Scientist: The target is the chemotaxis protein CheW from Clostridium: MDYEKILIFNIAGSEFAISIKEVHRILNQCHITFIPEKEYFIEGIIDYSDDVLNVINLAKLFSIEERDEEELTLIIVTKEDKKVALKTNGVSKIIDLNLENKKSIPQLAFEEGNFFSEVVKFEGKLVILLDIEKILRFA

The starting nanobody, numbered sequentially along its chain, is: QVQLQESGGGLVQAGGSLRLSCVASGRIDADNLMVWFRQAPGKERKFVAAILLPAKQYAESVKGRFTISRDNAKNTVHLQMNSLKPEDTAVYYCHSRNFFDGEQYWGKGTQVTVSS

The two are predicted to dock like this:
């Protein structure tokens, strides 16, 4: 059987995932510097090592209502030498996903705004896999 | 066999609001993608908004003005349309798609007309 490792994380009570290959680091309890007049989905910036990374607010990007007093976890993702931080509400687990259980999200007329690549059911719940390349290109 | 029925369309002045509803005749899995499309006369059908679980996505032309929502208990999807413009005039269609069994459904559409 062919498997892929995915990192499952939470946004406002719902589960999303990315391939572990795209995860650079997970940061808890970090300080985000607010920058005014950025795009609505940019939370701010962080200093990470010698880099300054944009923090993408995934809840705002996906139009999900944020909850008060949610955990803050940043997932630093990298693709083709680009790095950003994704604001989430916590990492749940890393699993081995059977590739046969993934279903592609059909391309609809919203090509520019579709950040989701596939869906899978895990333990009876829908998990949405993100297209990191599209998110990085959008930001 | 599921049938989708849109309602709530009509004539409204620019700047006004309308609330569209899409009611399914049978059960729609909570995991279904629900989409609103619209088609202006002589134009191709275009995406307006989609909801998959709590995640929502909007066409850039309607972001901030339209809100999609879903009531699973009532098998209903809504589109709240605020700050309407003449460019929003179209027939609005509801669409449902299940990723795991491949079933998909279309409504017959409801006319929205926004006057100057």

Colleague: All structures and outcomes here are computed, not measured, with each effect drawn from comparing predicted interfaces.

Scientist: Assume Pro54Gly in CDR2 and Arg97Asp in CDR3 are introduced. Is binding predicted to drop?

Colleague: No, it's predicted to rise, and this variant becomes the template for further edits. Pro54 rested on the target's Ser14 and Ile64, whereas glycine makes little contact. Arg97 lay against target Pro106, while Asp97 hydrogen-bonds to target Gln107. The binder shifts, bringing its Leu33, Val35 and Phe37 onto Gln107 but losing its Asp31 salt bridge to target Lys121. Either edit could be responsible.

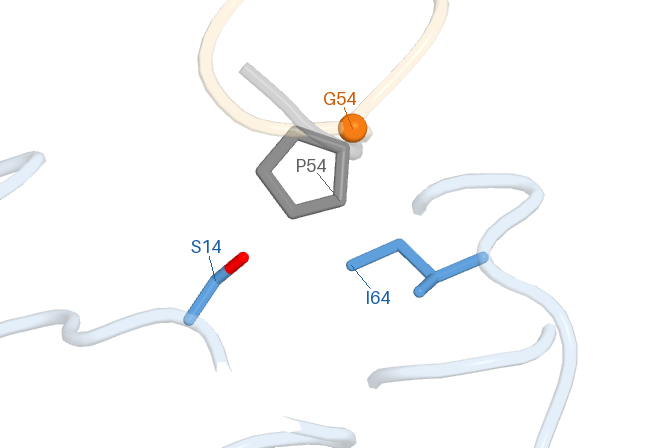
Pro54Gly beside target Ser14 and Ile64, with the old side chain gray, the new one orange and target residues blue. The close-ups each come from a single predicted structure, whose polar contacts are dashed; the text goes by what most predictions agree on, which may be fewer bonds.

Scientist: Does Leu33Phe in CDR1, with Phe99Gln and Phe100Ser in CDR3, reduce predicted affinity?

Colleague: Yes, sharply, so the template stays. Leu33 touched target Gln107, and the two phenylalanines covered a largely hydrophobic patch including target Val119 and Leu126. The variant can't be placed reliably on CheW. Polar replacements probably suit that patch poorly, though Phe33 may contribute.

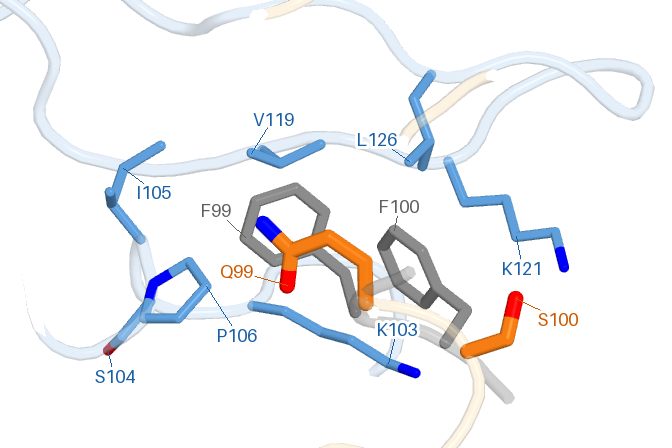
Phe99Gln and Phe100Ser near target Lys103, Ile105, Val119 and Leu126.

Scientist: Describe the change in predicted affinity from Ala55Pro and Gln57Lys in CDR2.

Colleague: It falls steeply, and both edits are dropped. Pro55 keeps alanine's contacts with target Ile64 and Phe116 and adds Phe16 and Ile128. But Lys57 gives up glutamine's hydrogen bond to target Asn114 and rests on Ala109, while binder Leu33, Val35 and Phe37 leave Gln107. The local gains apparently don't cover those losses.

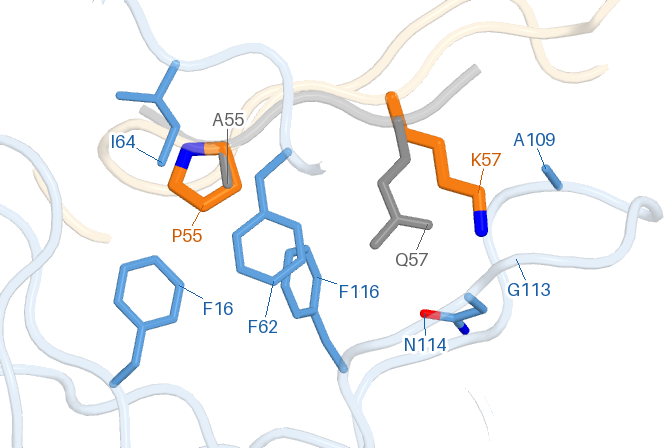
Ala55Pro and Gln57Lys among target Phe16, Ile64, Ala109, Asn114 and Phe116.

Scientist: Give me a call on Ala50Glu in CDR2: keep, cut or indifferent?

Colleague: Cut; predicted binding worsens. Alanine grazes target Leu108, and glutamate only brushes Asn114 and Phe116. The same three binder residues come off Gln107. A larger, charged side chain with no evident partner may disturb how the binder sits.

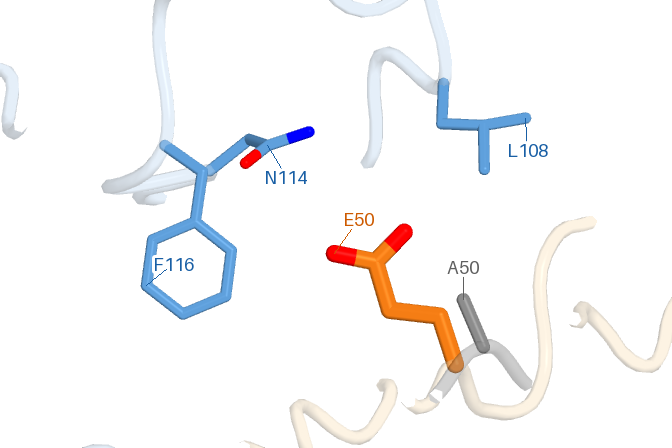
Ala50Glu near target Leu108, Asn114 and Phe116.

Scientist: What do Val35Leu in CDR1 and Leu53Met in CDR2 do to the strength of the complex?

Colleague: They're predicted to weaken it greatly, so neither stays. Met53 preserves leucine's backbone hydrogen bond to target Ser14 and its contacts with Leu126 and Ile128. Leu35 trades valine's contact with Gln107 for a faint one with Leu108, and binder Leu33 and Gln57 lose their partners. Extra bulk at 35 is a plausible cause, but it isn't isolated.

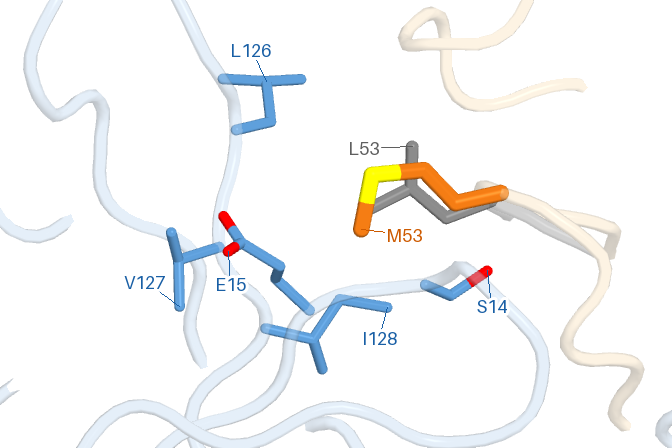
Leu53Met beside target Ser14, Leu126 and Ile128.

Scientist: Suppose Ala55Tyr and Phe100Met go in. Is binding expected to drop?

Colleague: Yes, heavily, and the template is unchanged. Ala55 sat against target Ile64 and Phe116, and Phe100 spanned Val119, Val120, Lys121 and Leu126. No dependable binding arrangement emerges. Tyrosine may be too large, or methionine may poorly replace a flat ring.

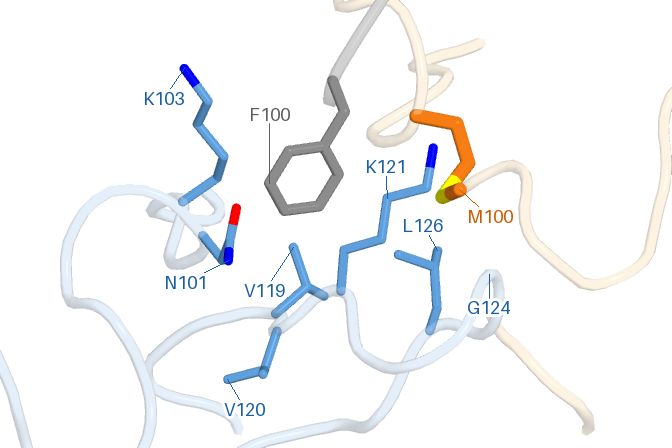
Phe100Met laid onto the template's pose, near target Lys103, Val119, Lys121 and Leu126.

Scientist: Does Gln57Leu lower the modelled affinity?

Colleague: No, it raises it, giving a new template. Glutamine hydrogen-bonded to target Asn114 and touched Phe116. Leucine gives up that bond but nestles among Leu108, Glu111, Gly113 and Asn114. This is a lone edit, and it suggests that nonpolar packing is worth more here than the hydrogen bond.

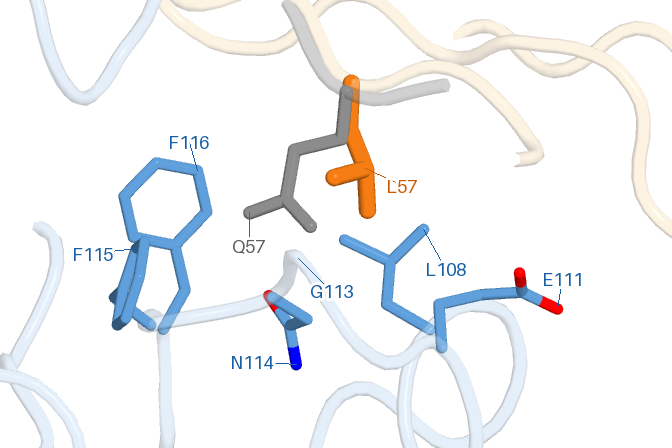
Gln57Leu among target Leu108, Glu111, Gly113 and Asn114.

Scientist: How does predicted affinity change with Ala30Pro in CDR1, Leu53Gly and Phe99Leu?

Colleague: It rises, and all three enter the template. Position 30 has no lasting target contact either way. Gly53 loses most of leucine's contacts, but neighboring Gly54 takes over the backbone hydrogen bond to target Ser14. Leu99 keeps target Ile105 and Val119 while releasing Lys103 and Leu126. Binder Asp29 gains a salt bridge to target Lys121, and binder Lys63 a hydrogen bond to Tyr40. The loops may settle better, though no single edit can be credited.

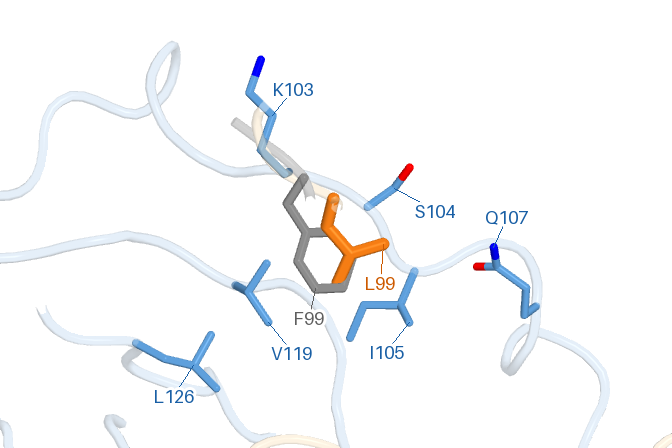
Phe99Leu near target Lys103, Ile105, Val119 and Leu126.

Scientist: What's your call on Gly54Pro with Asp97Arg, restoring both starting residues?

Colleague: Cut; predicted binding is much worse. Pro54 touches target Ser14, Phe16 and Ile64 but lacks glycine's backbone hydrogen bond. Arg97 abandons the bond to Gln107 for contact with Pro106, and binder Leu33 and Phe37 leave Gln107 too. Binder Asp31 regains its salt bridge to Lys121, which apparently can't compensate.

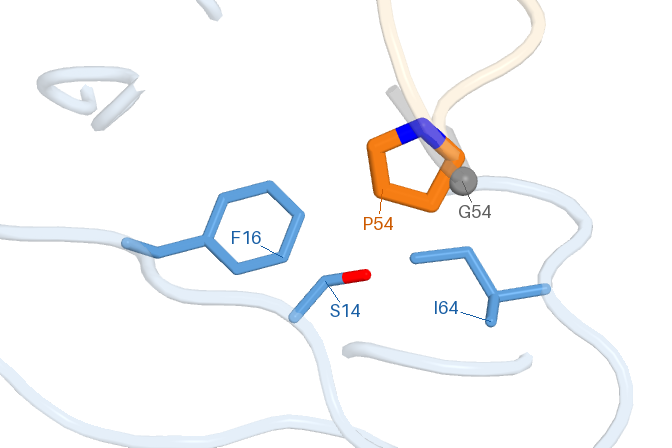
Gly54Pro beside target Ser14, Phe16 and Ile64.

Scientist: What do Leu99Ala and Phe100Gly do to the complex's predicted strength?

Colleague: They weaken it severely and are discarded. Leu99 covered target Ile105 and Val119, and Phe100 reached Lys103, Val119 through Lys121, and Leu126. With those side chains stripped back, the binder's placement becomes uncertain. That fits a need for hydrophobic bulk at the CDR3 tip.

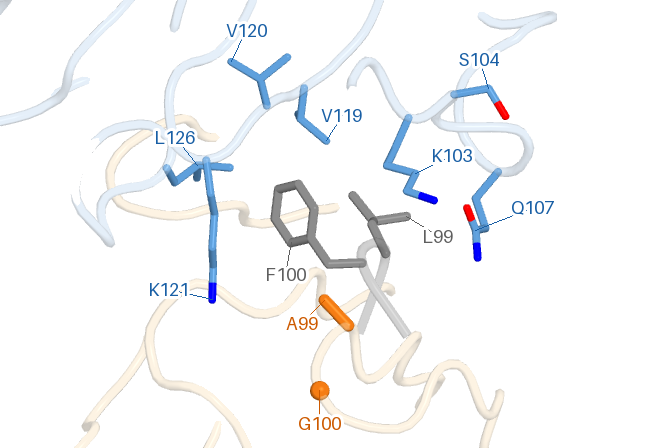
Leu99Ala and Phe100Gly laid onto the template's pose, near target Lys103, Val119, Lys121 and Leu126.

Scientist: Assume Leu52Ile and Lys56Thr are made in CDR2. Is binding predicted to fall?

Colleague: Yes, a long way, so the template stands. Ile52 meets target Leu126 and Ile128 just as leucine did, and Thr56 keeps the backbone-to-backbone hydrogen bond with target Phe62. The contacts don't explain this result.

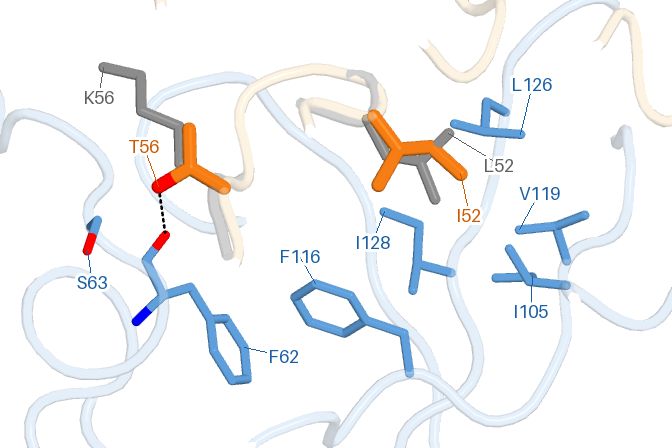
Leu52Ile and Lys56Thr near target Phe62, Leu126 and Ile128.

Scientist: Does Ala50Asp reduce computed affinity?

Colleague: Yes, it does, and alanine stays. Both residues only skim target Leu108. The salt bridge to Lys121 passes from binder Asp29 to Asp31, and binder Leu33 and Phe37 lose Gln107. As with glutamate, an acid here seems to unsettle the packing around Gln107.

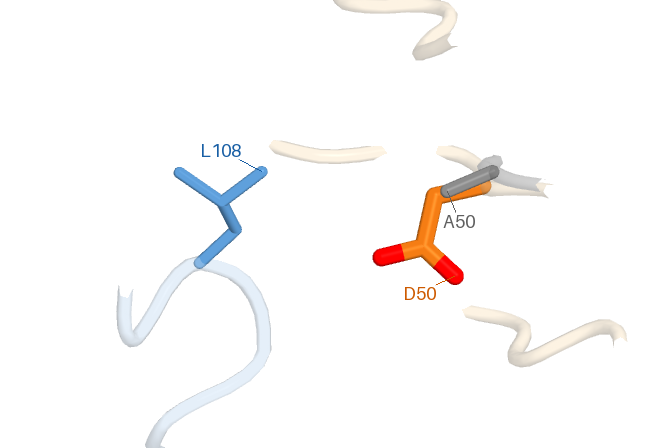
Ala50Asp beside target Leu108.

Scientist: Describe the predicted affinity after Asp31Asn in CDR1, Gly54Thr and Asp97Gly.

Colleague: It falls markedly, and none is kept. Asn31 retains aspartate's contact with target Leu126, adds Lys125 and hydrogen-bonds to the Gly124 backbone. Thr54 still bonds to Ser14. However, Gly97 has no hold on Gln107, binder Asp29 loses its salt bridge, and binder Ala55 leaves Ile64 and Phe116. Those losses probably outweigh the new bond, but the blame can't be divided.

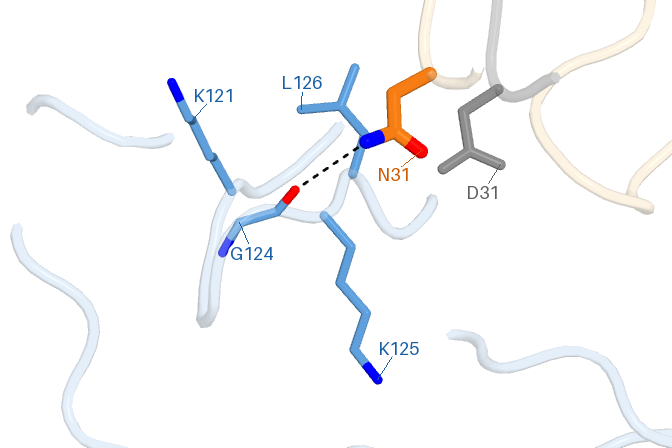
Asp31Asn near target Lys121, Gly124, Lys125 and Leu126.

Scientist: Keep, cut or indifferent on Leu33Trp, Leu57Gly and, in CDR3, Gln104Trp?

Colleague: Cut; modelled binding worsens greatly. Trp33 lies on target Ile105 and Pro106 instead of Gln107. Gly57 loses leucine's packing and just grazes target Phe110. Gln104 brushed Gln107, while Trp104 finds no stable partner. Binder framework residues Phe37, Phe47 and Lys63 also lose contacts, suggesting that these size changes together displace the binder.

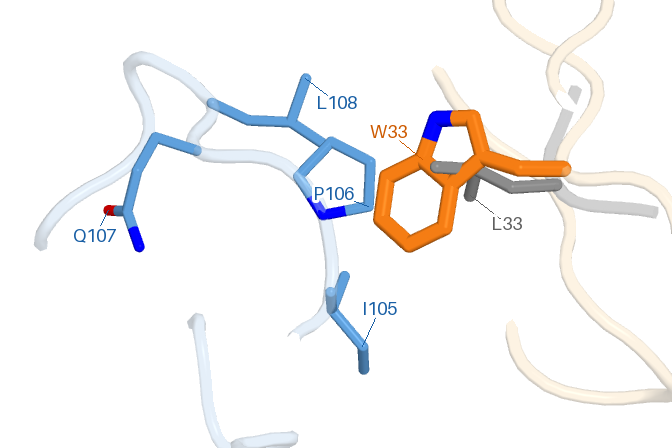
Leu33Trp beside target Ile105, Pro106, Gln107 and Leu108.

Scientist: What does Gly54Pro alone do to the strength of the complex?

Colleague: It's predicted to weaken it greatly, so glycine stays. Proline again rests on target Ser14, Phe16 and Ile64 without the backbone hydrogen bond. The binder shifts, pulling its Leu33 and Phe37 off Gln107 and its Phe47 off Leu108. Proline is therefore costly in this template even with Asp97 present, perhaps because its ring restricts the loop and removes the backbone NH.

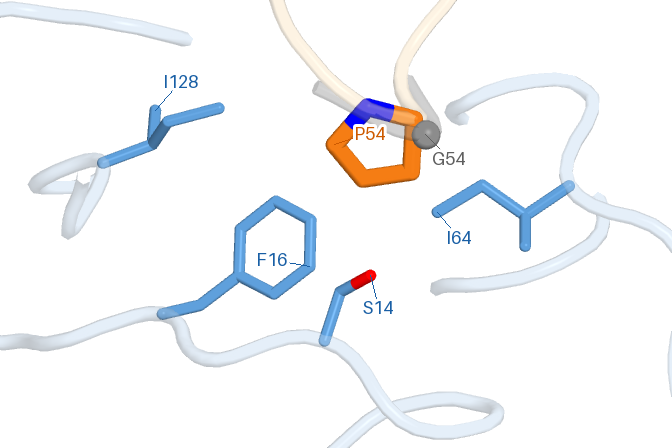
Gly54Pro near target Ser14, Phe16, Ile64 and Ile128.

Scientist: Which design comes out best overall?

Colleague: The template carrying Ala30Pro, Leu53Gly, Pro54Gly, Gln57Leu, Arg97Asp and Phe99Leu. It's predicted to bind far better than the start, with a confidently modelled interface: QVQLQESGGGLVQAGGSLRLSCVASGRIDPDNLMVWFRQAPGKERKFVAAILGGAKLYAESVKGRFTISRDNAKNTVHLQMNSLKPEDTAVYYCHSDNLFDGEQYWGKGTQVTVSS

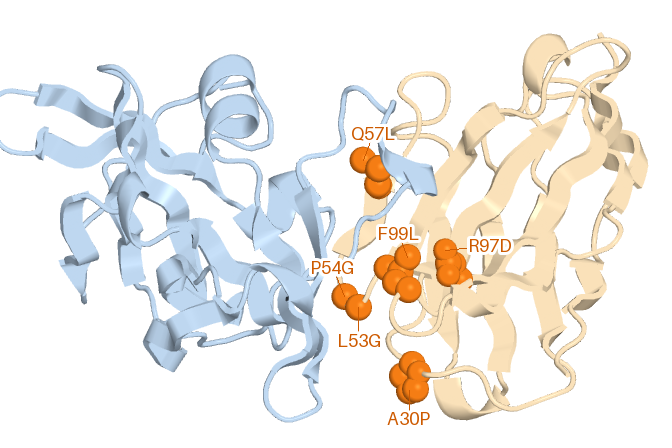
The whole final complex, with the target pale blue, the binder pale orange and side chains that differ from the start as orange spheres.

Scientist: So what does this target want from a binder?

Colleague: The predictions favor hydrophobic bulk at the CDR3 tip, with Leu99 and Phe100 covering the target's Ile105, Val119 and Leu126. They also favor enclosing target Gln107, with hydrogen bonds from binder His95 and Asp97 and packing from Leu33 and Phe37. In CDR2, the preferred design has Leu52 on target Leu126 and Ile128, a flexible Gly54 bonding to Ser14, a small Ala55 against Phe16, Ile64 and Phe116, the Lys56 backbone paired with Phe62, and a nonpolar Leu57 beside Leu108. Binder Asp29 and Lys63 add polar links to target Lys121 and Tyr40.

Single edits argue against proline at 54 and acids at 50. Grouped edits argue, less firmly, against small or polar residues at 99 and 100 and larger ones at 33, 35 and 55. New local contacts are generally not favored when they come with a looser hold on Gln107.